# Substitutions in a nanobody against a Phellinidium pouzarii protein

The target is a peptidase A2 domain-containing protein from Phellinidium pouzarii.

Target sequence: MRIPVQVKVYGQTVLSNALIDSGAEGKFIDSKFVTKHRIPVRKLVKPIPVHNVDGTPNQNGTITHYTLRPLLFGNKLTMAFLLVTSLGKEDIILGLPWLKQRNPLINWKEGTISIR

Starting nanobody, numbered sequentially along the chain: QVQLVESGGGSVQAGGSLRLSCAASGVTSKDFLIGWFRQAPGKQREFVAAIYTAEGATYYADSVKGRFTITRDNAKNTMYLQMDSLKPEDTAVYYCNAEVFEDFEPPHDYWGQGTQVTVSS

Backbone model:
Amino acid sequence: MRIPVQVKVYGQTVLSNALIDSGAEGKFIDSKFVTKHRIPVRKLVKPIPVHNVDGTPNQNGTITHYTLRPLLFGNKLTMAFLLVTSLGKEDIILGLPWLKQRNPLINWKEGTISIR
Amino acid sequence: QVQLVESGGGSVQAGGSLRLSCAASGVTSKDFLIGWFRQAPGKQREFVAAIYTAEGATYYADSVKGRFTITRDNAKNTMYLQMDSLKPEDTAVYYCNAEVFEDFEPPHDYWGQGTQVTVSS
Repeated sequence: MRIPVQVKVYGQTVLSNALIDSGAEGKFIDSKFVTKHRIPVRKLVKPIPVHNVDGTPNQNGTITHYTLRPLLFGNKLTMAFLLVTSLGKEDIILGLPWLKQRNPLINWKEGTISIR
Repeated sequence: QVQLVESGGGSVQAGGSLRLSCAASGVTSKDFLIGWFRQAPGKQREFVAAIYTAEGATYYADSVKGRFTITRDNAKNTMYLQMDSLKPEDTAVYYCNAEVFEDFEPPHDYWGQGTQVTVSS
């Protein structure tokens, strides 16, 4: 499920979509998307190693940066902590930690999400 | 612990103005999003305006742009919402909200009790 999101950057708005993926163990933003839109990032105190499903090191290596951004989902503005890494074709992935934190109402028939 | 206390609600005729205040206590982080949501009877709570304090940036819902102004007095740790050119559709309970980020933990979400704004035709 992909949902529309507005990423707030220094008083400006970047339109995007977030992939909701309960199989993901984190909250992520694509590094190319960050660079393209000049999204401010901060350095992690402890870099996070990235591994493929098979246990081999991921080609992205180690996650070293994050961003803290206001995200607007319909009529709800909320802060999101997002780890910067390469996501291929996705701009933003909101995984299980985000689902646990927000416990959103999901309408599978309409393909909509309501953040509480 | 964070506490948010709203004031300034009331009744006004269309075209009038009101100023809401939100006094915040217990916030120690530089990284928080503080602002206003509103909920009219039978409707979902909706975003109105907010300030991201780390950047000083302000954000407004499209329905209030140009009519509402959010400001913050850092010395008093108080946020204000100046509401001008009020319309009957602005009638709602207005809630102060803060999302506070501390280190690498999920943001903590805090709400005030709400203040009623009523705009008569």

All structures and binding effects here are computed predictions, not experimental measurements.

## p.Phe104Pro

In this binder, p.Phe104Pro is predicted to boost binding. Phe104, in the binder's CDR3, rests against target Leu44 and Phe81. Proline holds no lasting contact, but binder Phe101 now reaches target Tyr66. The contacts alone hardly explain the gain, though proline may restrict the loop to a useful shape. This mutant becomes the incumbent, the design on which further substitutions are made.

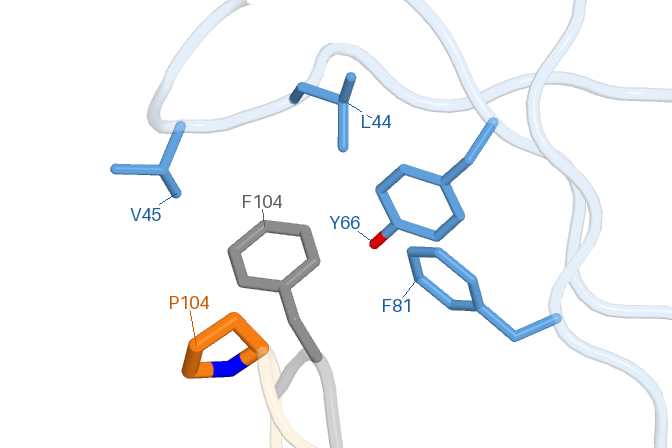
The p.Phe104Pro site, with the old side chain in gray, the new one in orange and target Leu44, Val45, Tyr66 and Phe81 in blue. These views use one predicted model apiece and draw its polar contacts as dashes; the description keeps to bonds found in a majority of the models.

## p.Leu33Ile + p.Pro107Gln + p.Asp109Gly

The p.Leu33Ile + p.Pro107Gln + p.Asp109Gly substitutions sharply reduce predicted affinity for the target. In CDR1, Ile33 lacks leucine's contact with target Thr78. In CDR3, Gly109 gives up a marginal contact with target Arg102, and Gln107 hydrogen-bonds to the backbone of target Met79. Binder Glu99 loses its bonds to that backbone and to target Thr78, so glutamine may be competing with it. The incumbent stays.

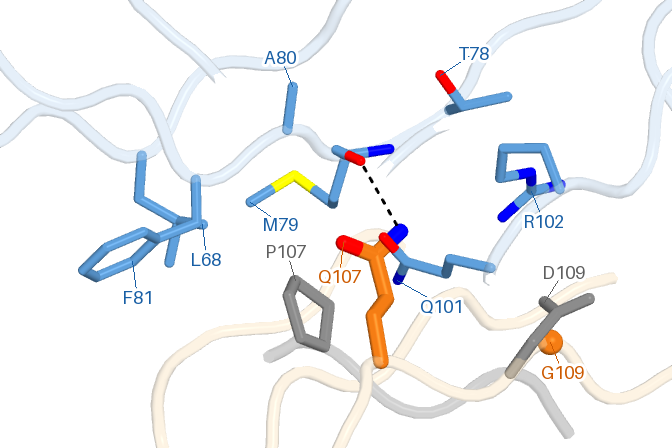
The p.Pro107Gln + p.Asp109Gly sites near target Thr78, Met79, Gln101 and Arg102.

## p.Asp31Lys + p.Phe101Leu

Introducing p.Asp31Lys + p.Phe101Leu is expected to lower binding greatly. The mutant cannot be placed reliably on the target. In the incumbent, CDR1 Asp31 forms a salt bridge with target Arg42, and CDR3 Phe101 lies against target Tyr66, Leu68 and Phe81. Lysine would probably repel the arginine, and leucine offers less packing surface. Neither is kept.

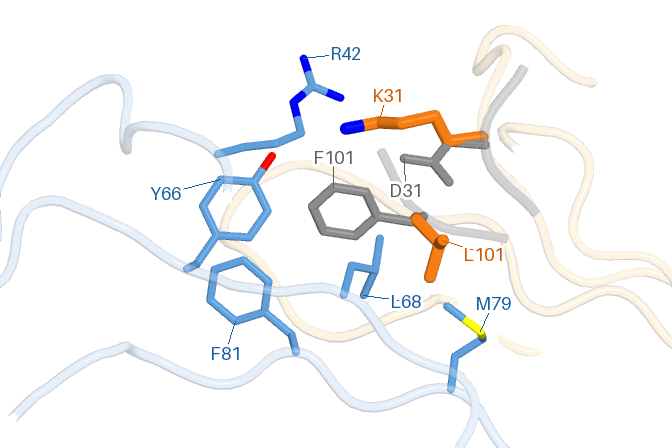
The p.Asp31Lys + p.Phe101Leu sites with target Arg42, Tyr66, Leu68 and Phe81.

## p.Glu99Gln + p.Pro107Leu

In this binder, p.Glu99Gln + p.Pro107Leu boosts modelled binding. CDR3 Gln99 trades the salt bridge with target Arg102 for a hydrogen bond, and bonds to the target backbone at Leu77 as well as Met79. Unlike a carboxylate, its amide can both donate and accept hydrogen bonds. Binder Leu107 keeps proline's contacts with target Met79 and Gln101.

Elsewhere, binder Asp109 pairs with target Arg102 and binder Glu105 meets target Phe81, while binder Leu33 leaves target Thr78. The rearranged polar network may account for the gain, but neither substitution is tested alone. Both enter the incumbent.

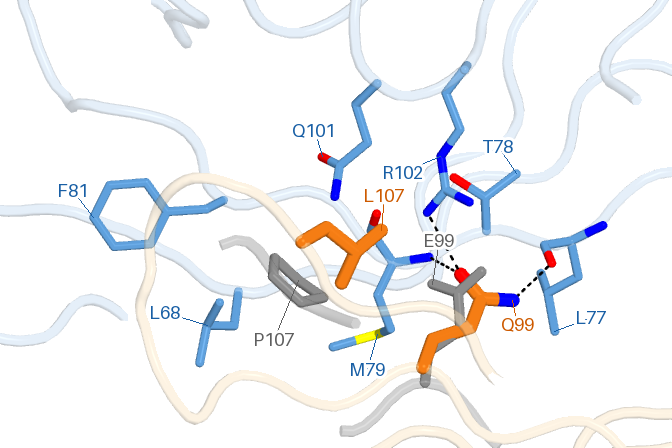
The p.Glu99Gln + p.Pro107Leu sites beside target Leu77, Thr78, Met79, Gln101 and Arg102.

## p.Tyr52Phe + p.Leu107Lys

The p.Tyr52Phe + p.Leu107Lys substitutions are roughly neutral with respect to predicted affinity. CDR2 Phe52 still covers target Pro70 and Met79 and adds Leu68, suggesting that the hydroxyl is dispensable. Binder Lys107 hydrogen-bonds to target Thr78 but brings a positive charge near target Arg102, effects that may cancel. The incumbent is unchanged.

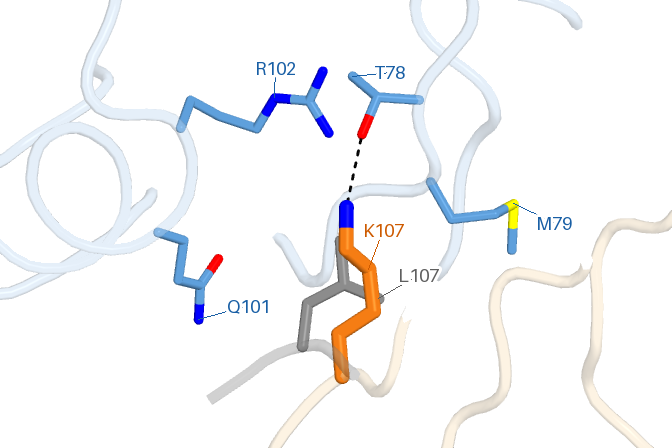
The p.Leu107Lys site with target Thr78, Met79, Gln101 and Arg102.

## p.Tyr52Phe + p.Leu107Tyr

Introducing p.Tyr52Phe + p.Leu107Tyr is expected to leave binding essentially intact. Binder Phe52 again adds target Leu68 to its nonpolar neighbours. Binder Tyr107 exchanges contacts with target Met79 and Gln101 for packing and hydrogen bonding with target Arg102, apparently an even trade. Neither substitution is carried forward.

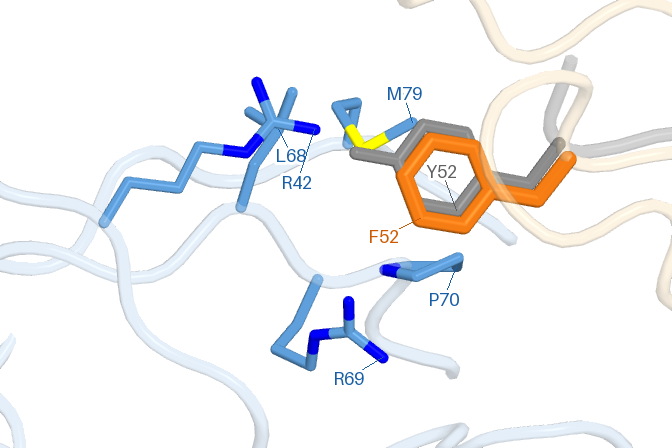
The p.Tyr52Phe site among target Leu68, Arg69, Pro70 and Met79.

## p.Tyr52Phe + p.Ala54Gly + p.Glu55Met

In this binder, p.Tyr52Phe + p.Ala54Gly + p.Glu55Met greatly reduces computed binding. CDR2 Met55 touches target Tyr10 and Arg69 but cannot replace glutamate's salt bridge to that arginine. Binder Gly54 no longer grazes target Arg42 and may loosen the loop, and binder Tyr59 loses its hold on target Gly11. Since binder Phe52 is tolerated in the preceding mutants, the other substitutions are the likelier causes. The incumbent stays.

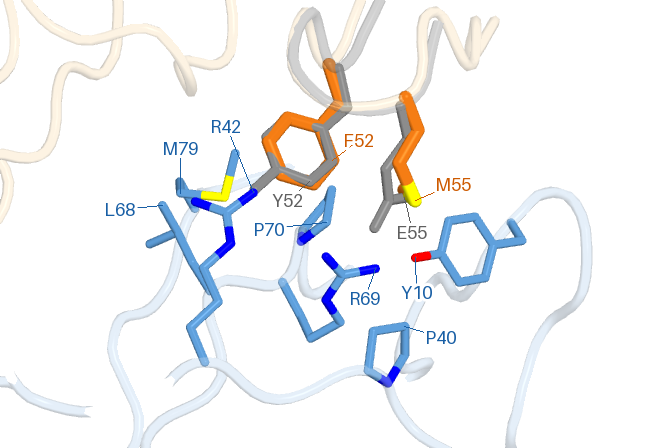
The p.Tyr52Phe + p.Glu55Met sites near target Tyr10, Arg69, Pro70 and Met79.

## p.Glu105Pro

The p.Glu105Pro substitution is about neutral with respect to modelled affinity. Glutamate and proline both lean on target Phe81 from CDR3, which suggests that this contact needs only a little hydrocarbon surface and no charge. The incumbent keeps Glu105.

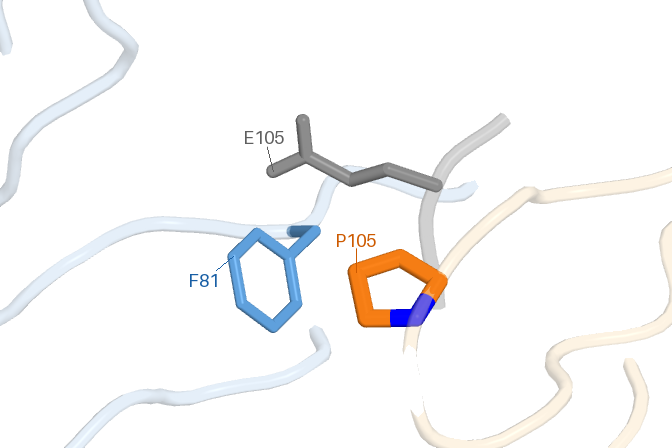
The p.Glu105Pro site beside target Phe81, with the old binder laid onto the new pose.

## p.Asp31Glu + p.Tyr59Phe

Introducing p.Asp31Glu + p.Tyr59Phe is predicted to lower binding. Binder Glu31 preserves the salt bridge with target Arg42. In CDR2, Phe59 stays against target Lys8 but leaves target Gly11 for Pro70 and Leu77. Lacking a hydroxyl, it cannot hydrogen-bond to that glycine's backbone. This seems the main cost, although the longer acid may contribute. The mutant is dropped.

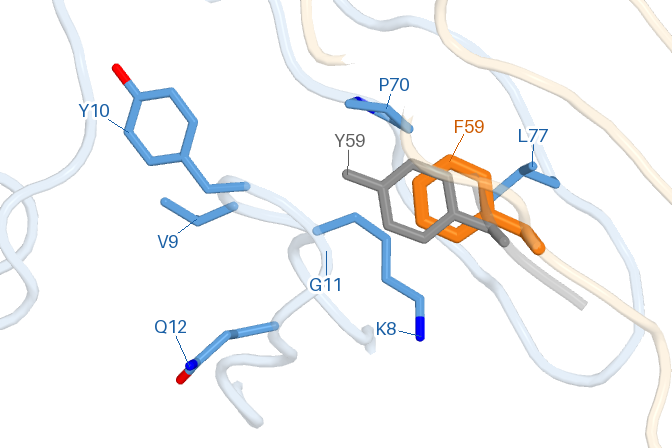
The p.Tyr59Phe site with target Lys8, Gly11, Pro70 and Leu77.

## p.Leu107Ser

In this binder, p.Leu107Ser does not appreciably alter predicted binding. Serine gives up leucine's packing against target Met79 but still hydrogen-bonds to target Gln101. A large nonpolar side chain therefore appears unnecessary here. The incumbent retains Leu107.

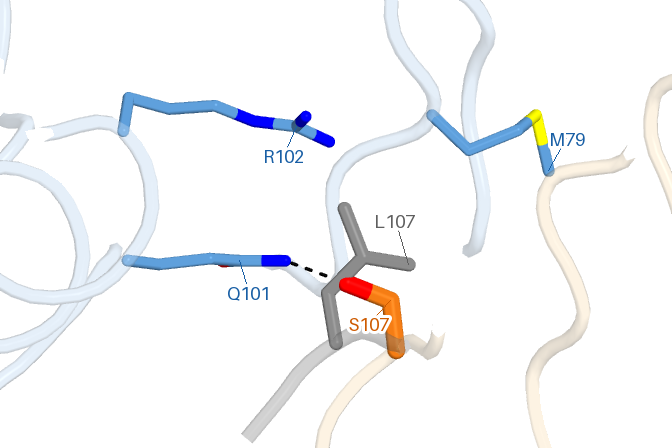
The p.Leu107Ser site near target Met79, Gln101 and Arg102.

## p.Gln99Tyr + p.Glu105Phe + p.Pro106Asn

The p.Gln99Tyr + p.Glu105Phe + p.Pro106Asn substitutions are close to neutral for computed affinity. Binder Tyr99 loses glutamine's bonds to the target backbone, yet still lies against target Thr78 and Met79 and hydrogen-bonds to target Arg102, which may be enough. Neither Phe105 nor Asn106 in CDR3 makes a persistent contact, and framework Gln44 loses its bond to target Ser114. The incumbent stands.

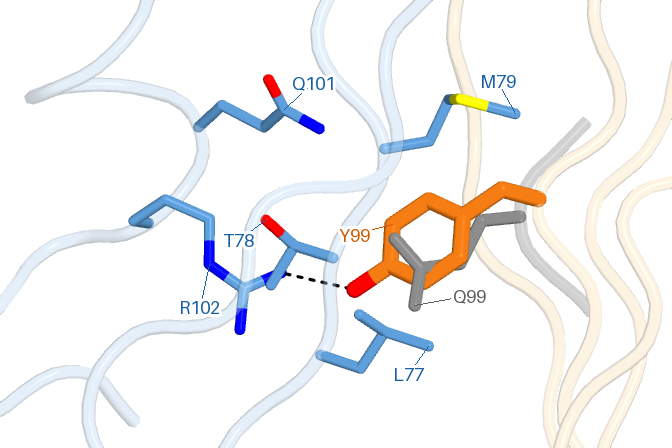
The p.Gln99Tyr site beside target Leu77, Thr78, Met79 and Arg102.

## p.Ala57Tyr + p.Phe101Trp

Introducing p.Ala57Tyr + p.Phe101Trp is expected to leave binding much as it is. CDR2 Tyr57 keeps alanine's contact with target Tyr10 and extends to target Gly11. Binder Trp101 covers target Leu68 and Phe81 as phenylalanine does, while binder Glu105 slips off the latter. The larger rings seem to fit without net benefit and are not adopted.

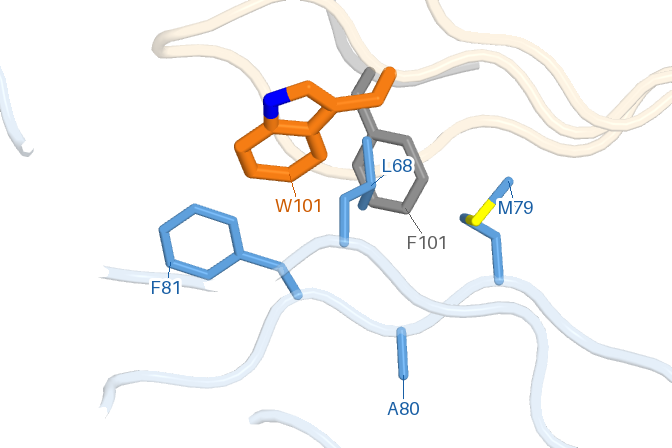
The p.Phe101Trp site with target Leu68, Met79, Ala80 and Phe81.

## p.Tyr52Asp + p.Glu105Leu + p.Asp109Val

In this binder, p.Tyr52Asp + p.Glu105Leu + p.Asp109Val severely reduces predicted binding. Where binder Tyr52 covers target Pro70 and Met79, the short, charged aspartate only brushes target Arg69 and Pro70. Binder Val109 cannot form the salt bridge with target Arg102, and binder Leu105 leaves target Phe81. The lost ring and ion pair are both plausible causes. The incumbent stays.

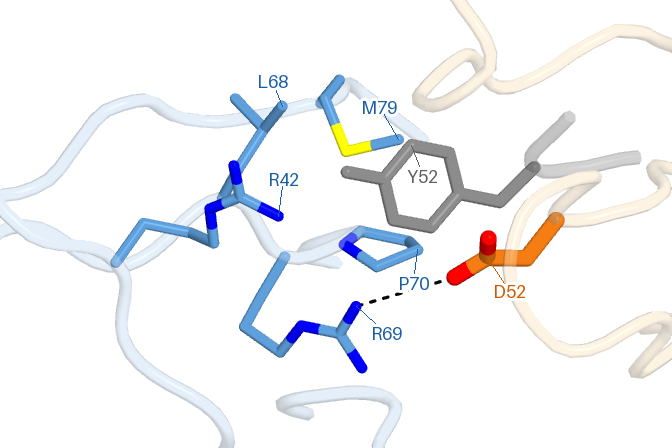
The p.Tyr52Asp site near target Arg69, Pro70 and Met79.

## p.Glu55Met + p.Phe101Met + p.Leu107Tyr

The p.Glu55Met + p.Phe101Met + p.Leu107Tyr substitutions strongly reduce modelled affinity. Binder Met101 still reaches target Leu68 and Phe81, and binder Tyr107, tolerated earlier, again bonds to target Arg102. As before, binder Met55 lacks the salt bridge to target Arg69, and binder Tyr59 detaches from target Gly11. The recurrence points to the missing glutamate without isolating it. The mutant is set aside.

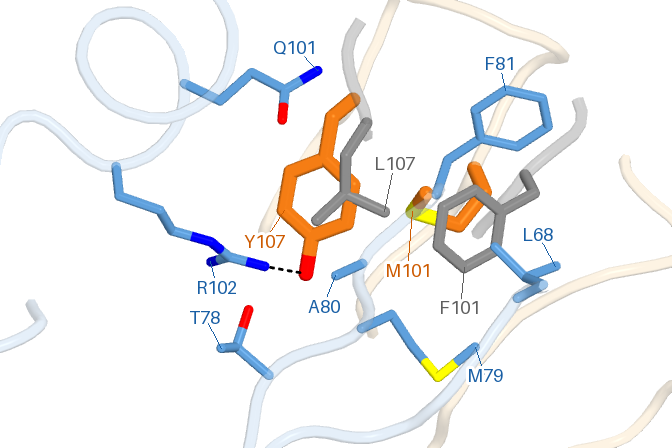
The p.Phe101Met + p.Leu107Tyr sites with target Leu68, Met79, Phe81 and Arg102.

## p.Ala57Leu + p.Gln99Val + p.Phe101Thr

Introducing p.Ala57Leu + p.Gln99Val + p.Phe101Thr is predicted to lower binding steeply. Binder Val99 touches only target Met79, with none of glutamine's hydrogen bonds, and binder Thr101 keeps target Leu68 but loses Phe81. These short, branched side chains probably cannot span the target's strands. Binder Leu57 remains on target Tyr10, but binder Tyr59 parts from target Gly11. The incumbent holds.

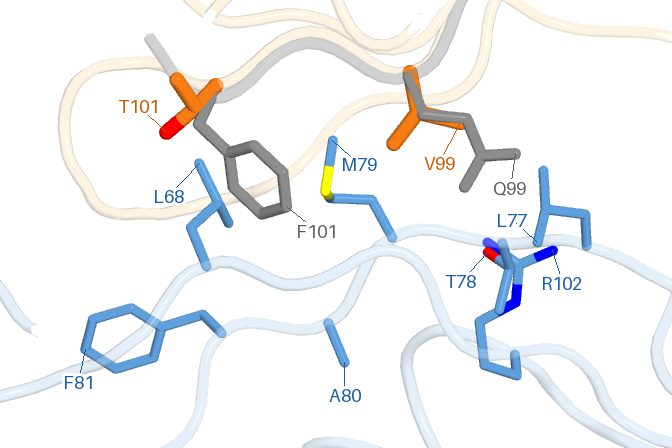
The p.Gln99Val + p.Phe101Thr sites beside target Leu68, Thr78, Met79 and Phe81.

## p.Tyr59Arg + p.Phe101Glu + p.Leu107Thr

In this binder, p.Tyr59Arg + p.Phe101Glu + p.Leu107Thr greatly reduces expected binding. No trustworthy arrangement of the complex emerges, so any explanation rests on the old contacts. Binder Arg59 would bring a like charge near target Lys8, and binder Glu101 would put an acid against the target's nonpolar Leu68 and Phe81. Nothing is carried forward.

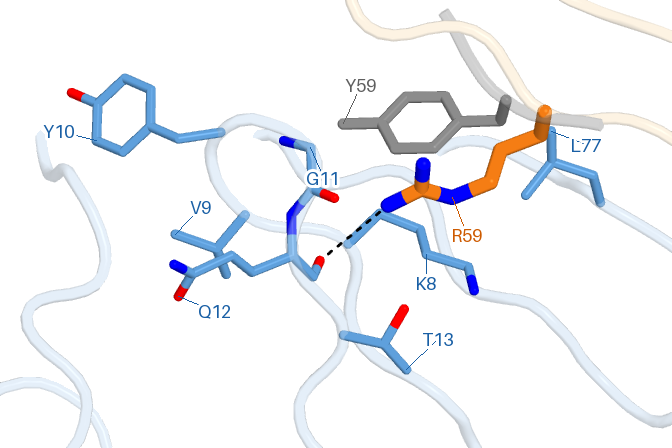
The p.Tyr59Arg site with target Lys8, Tyr10, Gly11 and Leu77.

## p.Leu33Ile + p.Tyr52Glu

The p.Leu33Ile + p.Tyr52Glu substitutions reduce predicted affinity. Binder Ile33 loses target Leu77, and binder Glu52 loses target Met79. The new glutamate reaches target Tyr10 and forms a salt bridge with target Arg69, but binder Glu55 loses its own bridge to that arginine, and binder Tyr59 leaves target Gly11. The added acid seems merely to displace an existing one while packing suffers. The incumbent stays.

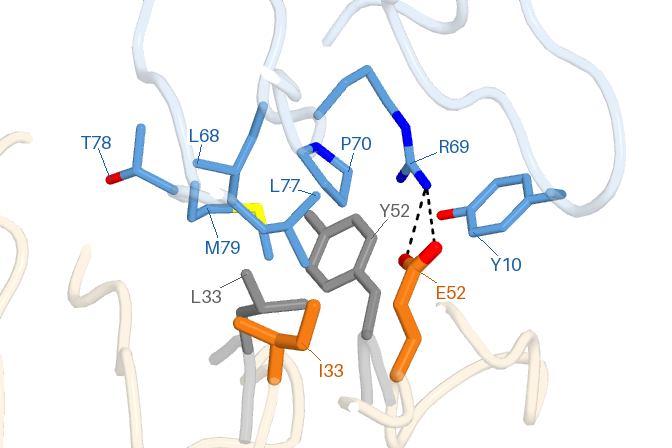
The p.Leu33Ile + p.Tyr52Glu sites among target Tyr10, Arg69, Pro70, Leu77 and Met79.

## p.Gly56Asn + p.Pro106Asp + p.Asp109Glu

Introducing p.Gly56Asn + p.Pro106Asp + p.Asp109Glu is expected to raise binding. Binder Glu109 maintains the salt bridge with target Arg102, while positions 56 in CDR2 and 106 in CDR3 have no stable target contact before or after. Framework Phe47 gains target Leu72 and binder Pro104 gains target Tyr66, as binder Phe101 leaves target Phe81. The longer acid or altered loop shapes may let the binder settle differently, but the contacts single out no cause. This mutant becomes the incumbent.

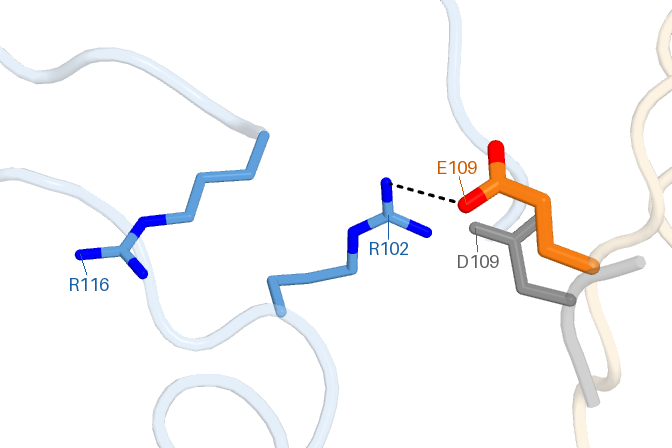
The p.Asp109Glu site with target Arg102 and Arg116.

## The resulting design

The best design carries p.Gly56Asn + p.Glu99Gln + p.Phe104Pro + p.Pro106Asp + p.Pro107Leu + p.Asp109Glu. Its interface is modelled with confidence, and its predicted binding is far better than that of the starting nanobody.

Final sequence: QVQLVESGGGSVQAGGSLRLSCAASGVTSKDFLIGWFRQAPGKQREFVAAIYTAENATYYADSVKGRFTITRDNAKNTMYLQMDSLKPEDTAVYYCNAQVFEDPEDLHEYWGQGTQVTVSS

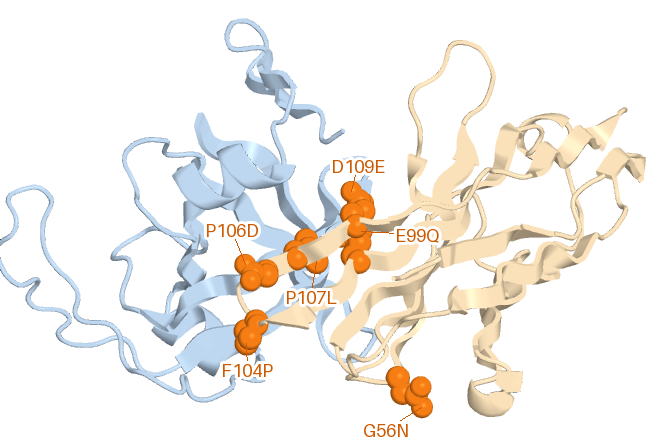
The whole final complex, with the target in pale blue, the binder in pale orange and side chains that differ from the start as orange spheres.

## What the predictions favor

The predictions favor a binder that covers the target's nonpolar strand residues and pairs acids with nearby arginines. Because most substitutions come in groups, preferences at single positions are largely inferred.

Binder Leu33 and an aromatic ring at 52 cover target Pro70 and Met79, with the leucine also reaching target Leu77. Phenylalanine or tryptophan at binder position 101 suits the surface around target Leu68. The favored acids sit at binder positions 31, 55 and 109, facing target Arg42, Arg69 and Arg102 respectively.

Binder Tyr59 is worth keeping, since predicted binding falls whenever its bond to target Gly11 is lost. Binder position 99 favors a long, hydrogen-bonding side chain, such as glutamine or tyrosine, across target Thr78 and Met79. Framework Phe37, Arg45, Glu46 and Phe47 also meet the target around Asn75 to Leu77, though no mutant tests them. Binder positions 105 and 107 accept varied side chains, and proline is preferred to phenylalanine at 104.

The changes to avoid in the binder are removing or reversing the paired acids, putting an acid at 52, losing the hydroxyl at 59, placing a short nonpolar residue at 99, and giving up the aromatic ring at 101.